Substitutions in a minibinder against a bacterial ABM domain-containing protein

The target was a bacterial ABM domain-containing protein: MTKFALYVPLEAKPGKEKDVAAFLKSALPLVDAEPGTISWFAIQEGPSSFAIFDTFNDEAGRDAHLNGKVAAALMEKVKTGDLFAKAPQIMKLEIIASKLPK

The starting binder was: MKEFEELLKKLDAGEAILKMISFVEELGEKGEYTVKERIKLVKRLVKKFKKEFEDEQERDNFVFWAKYYIKLLEKQ

Predicted starting complex, target first:
Amino acid sequence: MTKFALYVPLEAKPGKEKDVAAFLKSALPLVDAEPGTISWFAIQEGPSSFAIFDTFNDEAGRDAHLNGKVAAALMEKVKTGDLFAKAPQIMKLEIIASKLPK
Amino acid sequence: MKEFEELLKKLDAGEAILKMISFVEELGEKGEYTVKERIKLVKRLVKKFKKEFEDEQERDNFVFWAKYYIKLLEKQ
Repeated sequence: MTKFALYVPLEAKPGKEKDVAAFLKSALPLVDAEPGTISWFAIQEGPSSFAIFDTFNDEAGRDAHLNGKVAAALMEKVKTGDLFAKAPQIMKLEIIASKLPK
Repeated sequence: MKEFEELLKKLDAGEAILKMISFVEELGEKGEYTVKERIKLVKRLVKKFKKEFEDEQERDNFVFWAKYYIKLLEKQ
């Protein structure tokens, strides 16, 4: 039963939009290695606006993801200051209704 | 240091983290601070500046990213 989520809006620096998209795509193998991450979506909301939305069955899975390799890779990009205008905002959410594939 | 700390007070958490990282990285590049000294500085700044954010989400995000930065420094 999926009960927990993260929403992580990301704003690309001017001229870095394709690089952010590529970075997000490159994170898929890291996510695939996470048994507690039930779904994970990299989303483009506008020309320079992106987001990650992901879901978990429990807080332990969400905490493992936040302490995992995706977050570490994201921190590396924050450290260089190359892709993002500021550190991504991480929103912890509870899912109050869902429809998932069988 | 005081001028840097006053700048941080004017920023949201995402901006403050980037500025803090840039500042601490510069100290390392100049050879003024060892890795251990930079970790200690980051920890001190986190303790000082988490109280400056009235919003719980901003405080949590500031602490979260600072802890990850410390993990990166510890690997050096």

No binder here was made or tested, so both structures and binding effects are predictions.

The first variant, Glu15→Asp + Ile21→Pro, replaced binder residues touching target Lys86 and target Met75 and Lys79, respectively. It was predicted to weaken binding, so the starting design remained the template, the best design so far. No reliable bound arrangement emerged, perhaps because proline disrupted the binder's second helix.

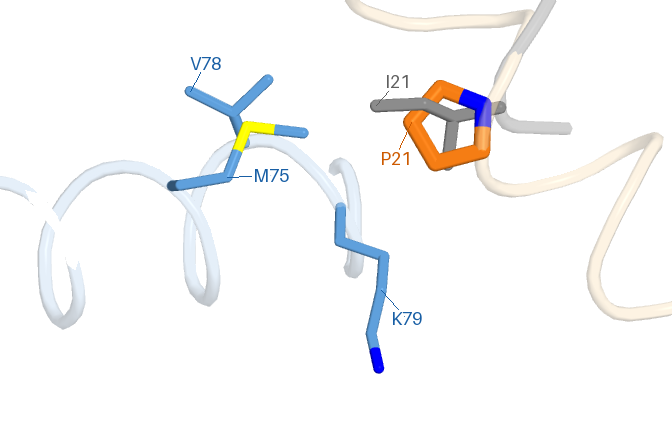
Ile21→Pro beside target Met75, Val78 and Lys79, with the old side chain gray, the new orange and target residues blue. In every panel, a dashed line is a polar contact in that particular model; a bond that most other predictions lack is treated as absent in the text.

Asp12→Gln + Gly14→Gln + Leu18→Val altered, in order, a salt bridge to target Lys86, a residue hydrogen-bonded to target Ala87, and packing against target Val78 and Lys86. Predicted binding hardly moved, and the template stayed. The bridge and position 18's contact with target Val78 disappeared, but Gln14 reached target Lys86 and Gln89, possibly compensating.

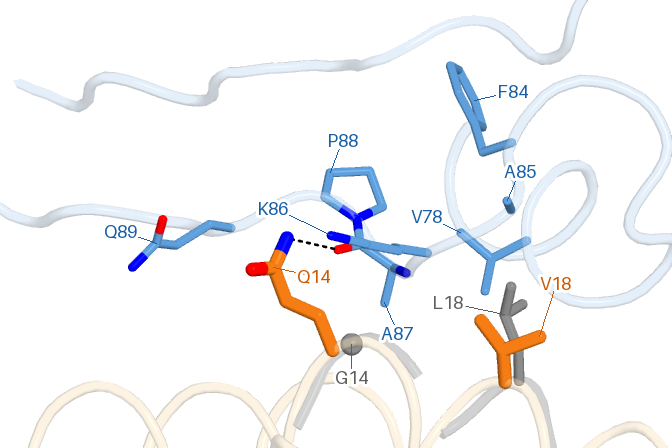
Leu18→Val and Gly14→Gln with target Val78, Lys86, Ala87 and Gln89.

In Gly14→Asn + Tyr68→Gln, the glycine had bonded backbone to backbone with target Ala87, while the tyrosine had hydrogen-bonded to the target backbone at Leu66 through Gly68 and touched Asn67, Ala71, Ala72 and Met75. This variant was expected to be a far stronger binder and became the template. Asn14 kept the original bond and added others to the backbone of target Ala87 and Pro88, while Gln68 touched only target Met75. A short amide probably suited that loop's exposed backbone, although neither substitution was tried alone.

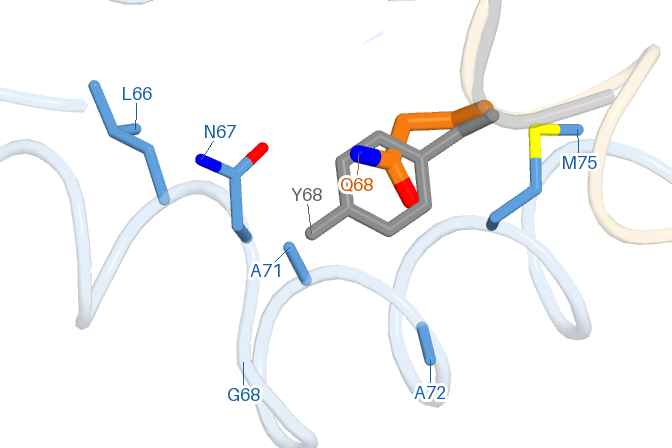
Tyr68→Gln with target Leu66, Asn67, Ala71, Ala72 and Met75.

Next came Glu25→Asp + Leu72→Gln. Both old residues lay against target Lys79, and the leucine also met Met75 and Glu76 in that helix. The prediction was weaker binding. Asp25 formed a salt bridge to target Lys79, but Gln72 touched only that lysine, suggesting that lost nonpolar packing outweighed the charge pair.

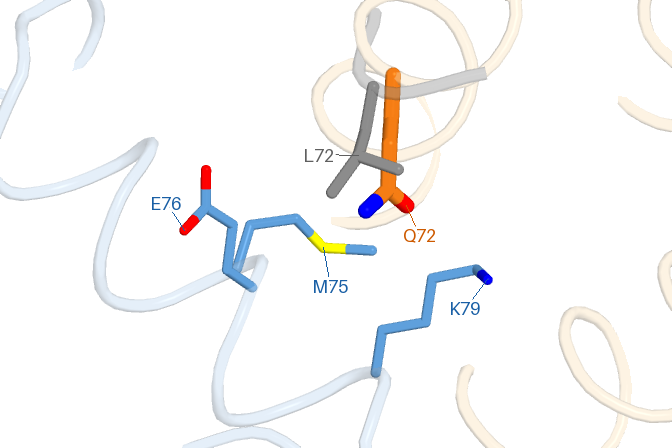
Leu72→Gln with target Met75, Glu76 and Lys79.

Ser22→Val + Lys75→Ser changed two binder residues with no lasting target contact. The pair was predicted to strengthen binding and was carried forward. Val22 grazed target Val78, Lys79 and Gly81, binder Ile21 gained contact with target Met75, and Ser75 stayed clear. Valine may have extended the nonpolar face at its edge.

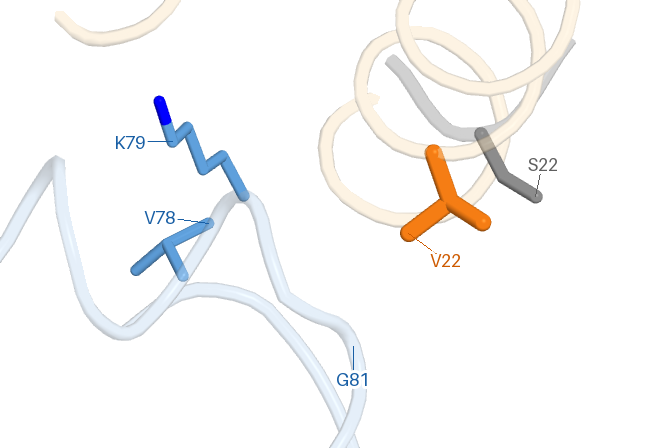
Ser22→Val with target Val78, Lys79 and Gly81.

Ile21→Val + Leu72→Tyr replaced two residues resting on target Met75 and Lys79, the leucine also on Glu76. Expected binding was similar, leaving the template unchanged. Both positions lost target Met75, perhaps offset by a hydrogen bond from Tyr72 and a salt bridge from binder Glu25, each to target Lys79.

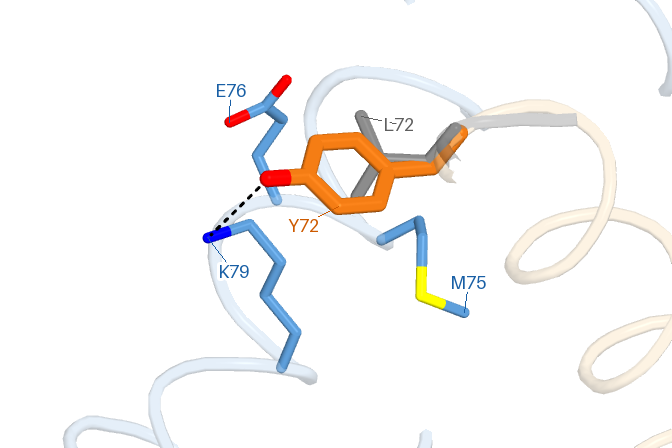
Leu72→Tyr with target Met75, Glu76 and Lys79.

Before Glu15→Phe + Lys71→Ser, the glutamate had touched target Lys86 and the lysine had hydrogen-bonded to target Asn67. The result was expected to be a weaker binder. Phe15 covered target Ala85 and Lys86, but Ser71 made no lasting contact and binder Asp12 lost its salt bridge. The extra packing apparently could not repay those polar losses.

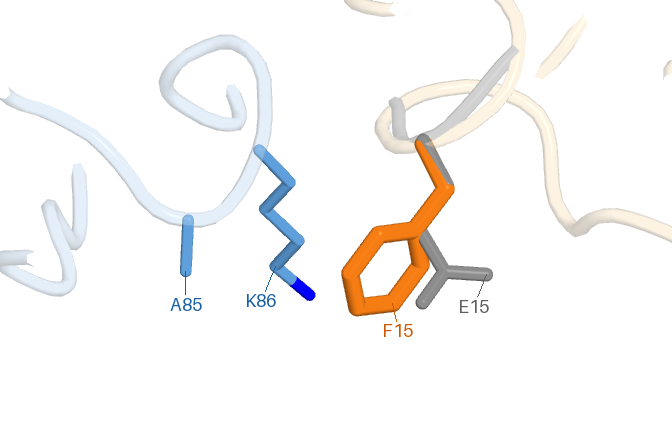
Glu15→Phe with target Ala85 and Lys86.

Leu18→Tyr + Gln68→Lys + Leu72→Phe involved residues contacting, respectively, the target's Val78 and Lys86, its Leu66 and Met75, and its Met75, Glu76 and Lys79. Predicted binding weakened sharply. Tyr18 bonded to the backbone of target Gly81 and Lys68 to target Asn67, but Phe72 left target Met75, and binder Asn14 lost its added bonds to the target backbone. The bulky tyrosine may have shifted that loop against the binder.

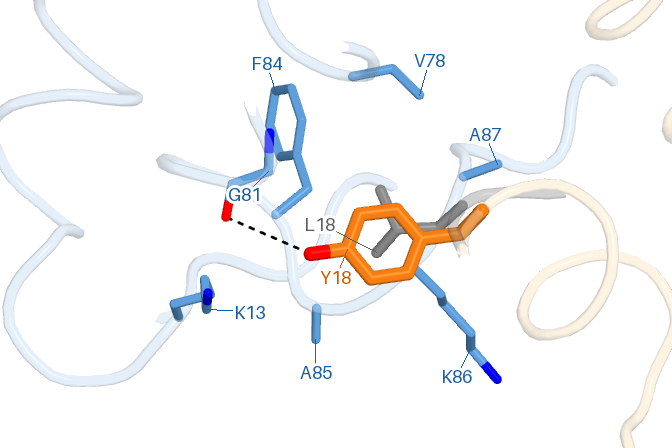
Leu18→Tyr with target Val78, Gly81, Lys86 and Ala87.

In Glu29→Lys + Lys36→Glu + Gln57→Asn, only the glutamine had steadily touched the target, at Met91. Expected to be a stronger binder, this became the template. Asn57 hydrogen-bonded to target Gln89 and the backbone of Ile90, while binder Glu25 gained a salt bridge to target Lys79. Again a short amide seemed to suit the loop, though the charge reversals, still without contacts, could have contributed.

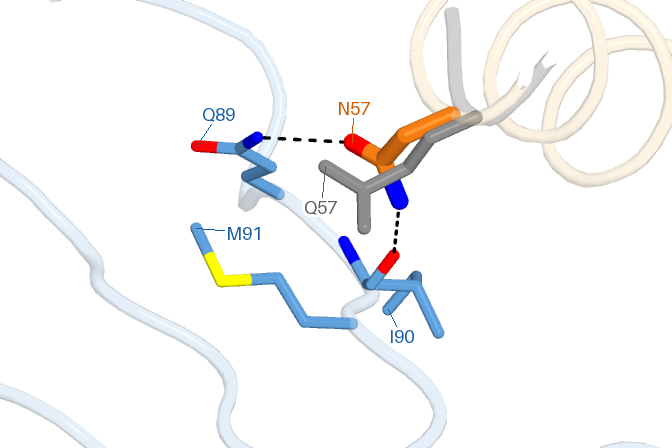
Gln57→Asn with target Gln89, Ile90 and Met91.

Ile17→Val + Val42→Thr changed one residue lying on target Ala87 and one outside the interface. Binding was predicted to stay about level, and neither was kept. Val17 only brushed the alanine, but binder Leu18 picked up target Phe84 and Ala85, possibly making up the difference.

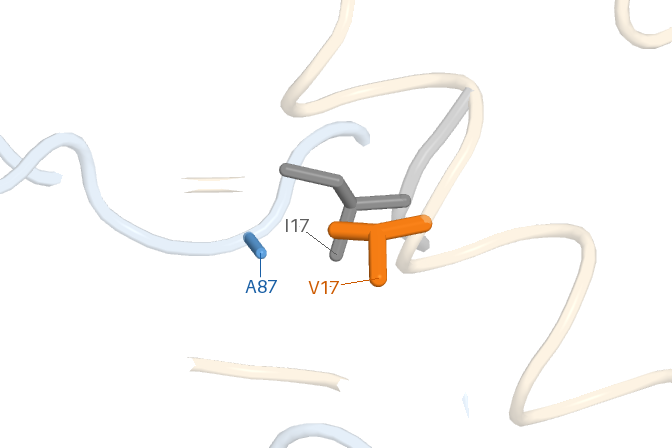
Ile17→Val with target Ala87.

Ile17→Val + Glu54→Lys paired that same trimming beside target Ala87 with a change to a binder loop residue lacking target contacts. Again, predicted binding was essentially unchanged and the template stood. Val17 skimmed the alanine and Lys54 found no partner, suggesting that isoleucine's extra methyl group mattered little.

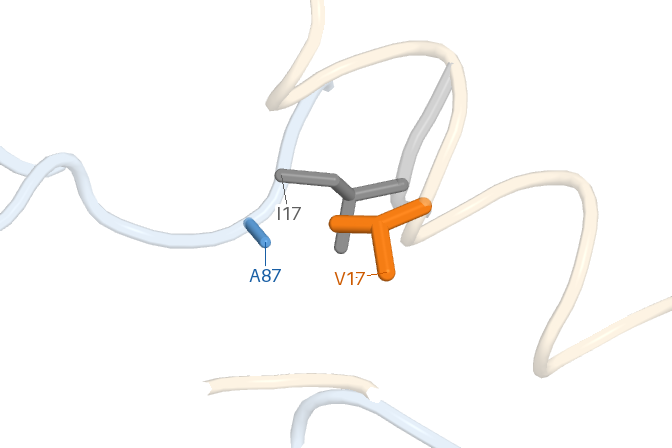
Ile17→Val beside target Ala87.

With Asn14→Val + Tyr69→Glu, the outgoing asparagine had bonded to target Ala87 and Pro88, and the tyrosine had leaned on target Met75. A much weaker binder was expected. Val14 merely touched Ala87, neighbouring binder residues lost loop contacts, and Glu69 traded the methionine for a salt bridge to target Lys79. Valine's side chain cannot hydrogen-bond and glutamate covers nonpolar surface poorly, so either could have been responsible.

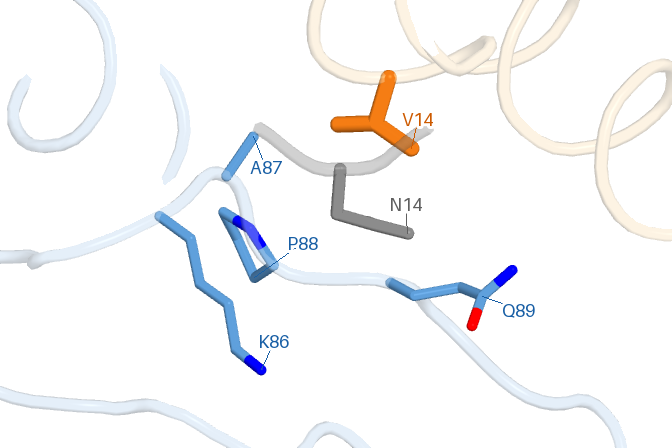
Asn14→Val with target Lys86, Ala87, Pro88 and Gln89.

Val22→Asn + Glu25→Gln + Trp65→Leu replaced a valine grazing target Val78 through Gly81, a glutamate paired with target Lys79, and a tryptophan spanning target Leu74, Met75, Val78, Ala87 and Pro88 while bonding to the proline's backbone. Together they were predicted to weaken binding greatly. Asn22 lost contact, Gln25 exchanged the salt bridge for a backbone hydrogen bond, and Leu65 scarcely reached the target. Leucine was probably too small to bridge helix and loop, though the other substitutions may have shared the cost.

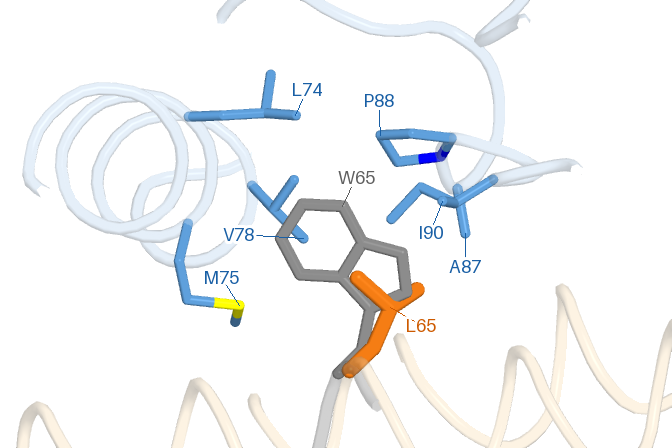
Trp65→Leu with target Leu74, Met75, Val78, Ala87, Pro88 and Ile90.

Val24→Ile + Lys51→Pro altered two residues without steady target partners. The computed effect on binding was negligible, and the template was retained. Neither new residue engaged the target, which may explain why even proline was tolerated here.

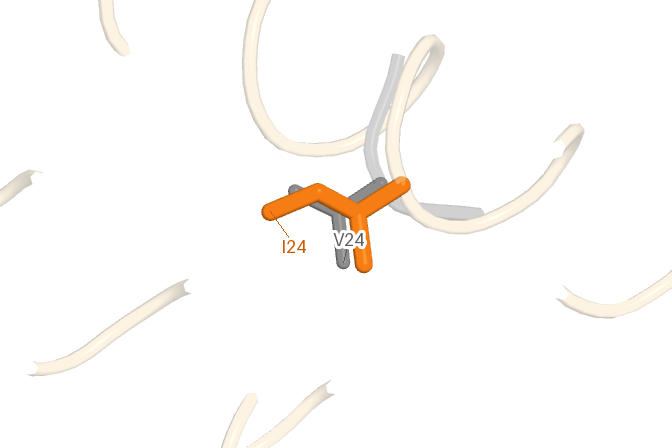
Val24→Ile, with no target residue near enough to draw.

Glu15→Ala + Ile21→Val shortened side chains touching target Lys86 and target Met75 and Lys79, respectively. This variant was expected to bind about as well as the template and was not adopted. Both smaller residues kept those partners, so the extra length appeared dispensable.

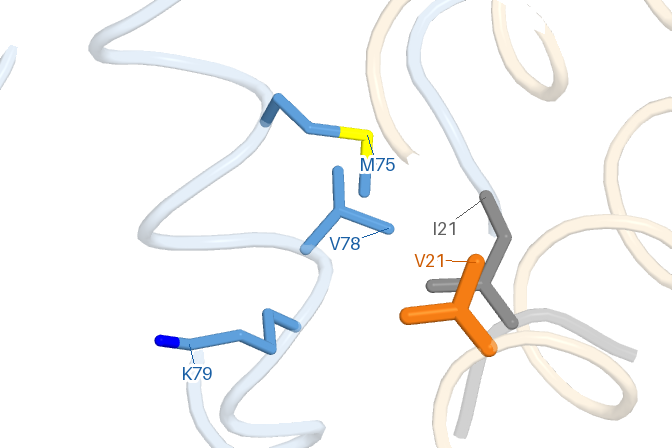
Ile21→Val with target Met75, Val78 and Lys79.

Asp12→Tyr + Val22→Asn replaced residues in light contact with target Lys86 and target Val78 through Gly81, respectively. The prediction was far weaker binding. Neither new residue held a contact, and binder Asn14 lost its bond to target Pro88. These changes hardly explained so large an effect, although both variants containing Asn22 fared poorly.

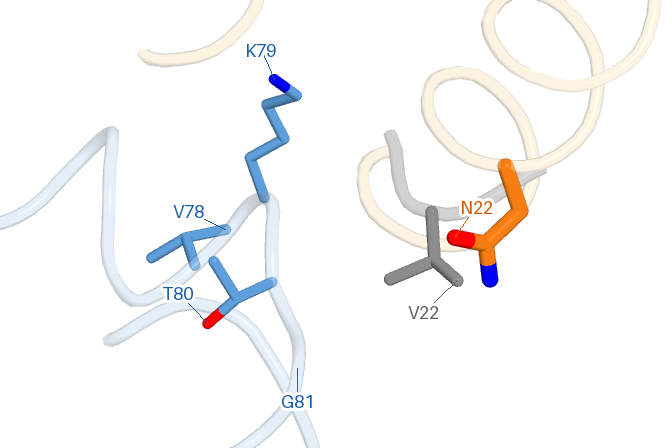
Val22→Asn with target Val78, Lys79, Thr80 and Gly81.

The best design overall carried Gly14→Asn + Ser22→Val + Glu29→Lys + Lys36→Glu + Gln57→Asn + Tyr68→Gln + Lys75→Ser. It was expected to be a far stronger binder than the starting design, with a confidently modelled interface. Its sequence was: MKEFEELLKKLDANEAILKMIVFVEELGKKGEYTVEERIKLVKRLVKKFKKEFEDENERDNFVFWAKQYIKLLESQ

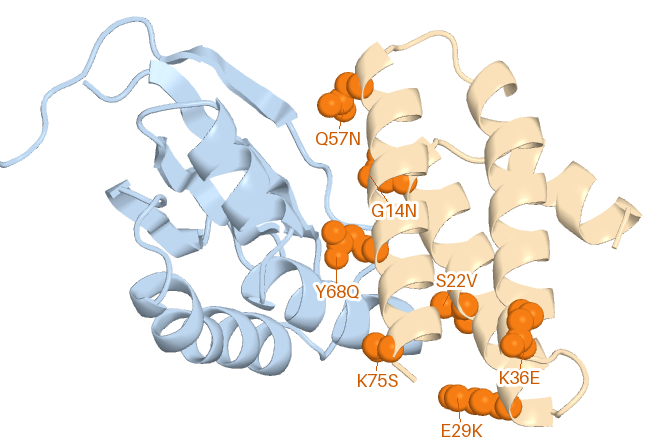
The final complex, with the target pale blue, the binder pale orange and the changed side chains as orange spheres.

The predictions favored a nonpolar core bordered by hydrogen bonds to the target's backbone. On the binder, a large aromatic Trp65 bridged the target's helix and loop, Phe64 covered target Leu66 and Ile90, and Ile21, Tyr69 and Leu72 gathered around target Met75. Short amides at binder positions 14, 57 and 61 bonded along target Ala87 to Ile90, while binder Gln68 and Lys71 held the backbone of target Leu66 and Asn67, and binder Glu25 paired with target Lys79. Modest aliphatic side chains suited binder positions 18 and 22, and smaller residues were tolerated at 15, 17 and 21.

The predictions disfavored binders with proline at 21, a bulky ring at 18, asparagine at 22, valine at 14 or leucine at 65, and those trading packing on target Met75 for glutamate at 69 or glutamine at 72. Because substitutions always came in groups, each of these preferences remained an inference.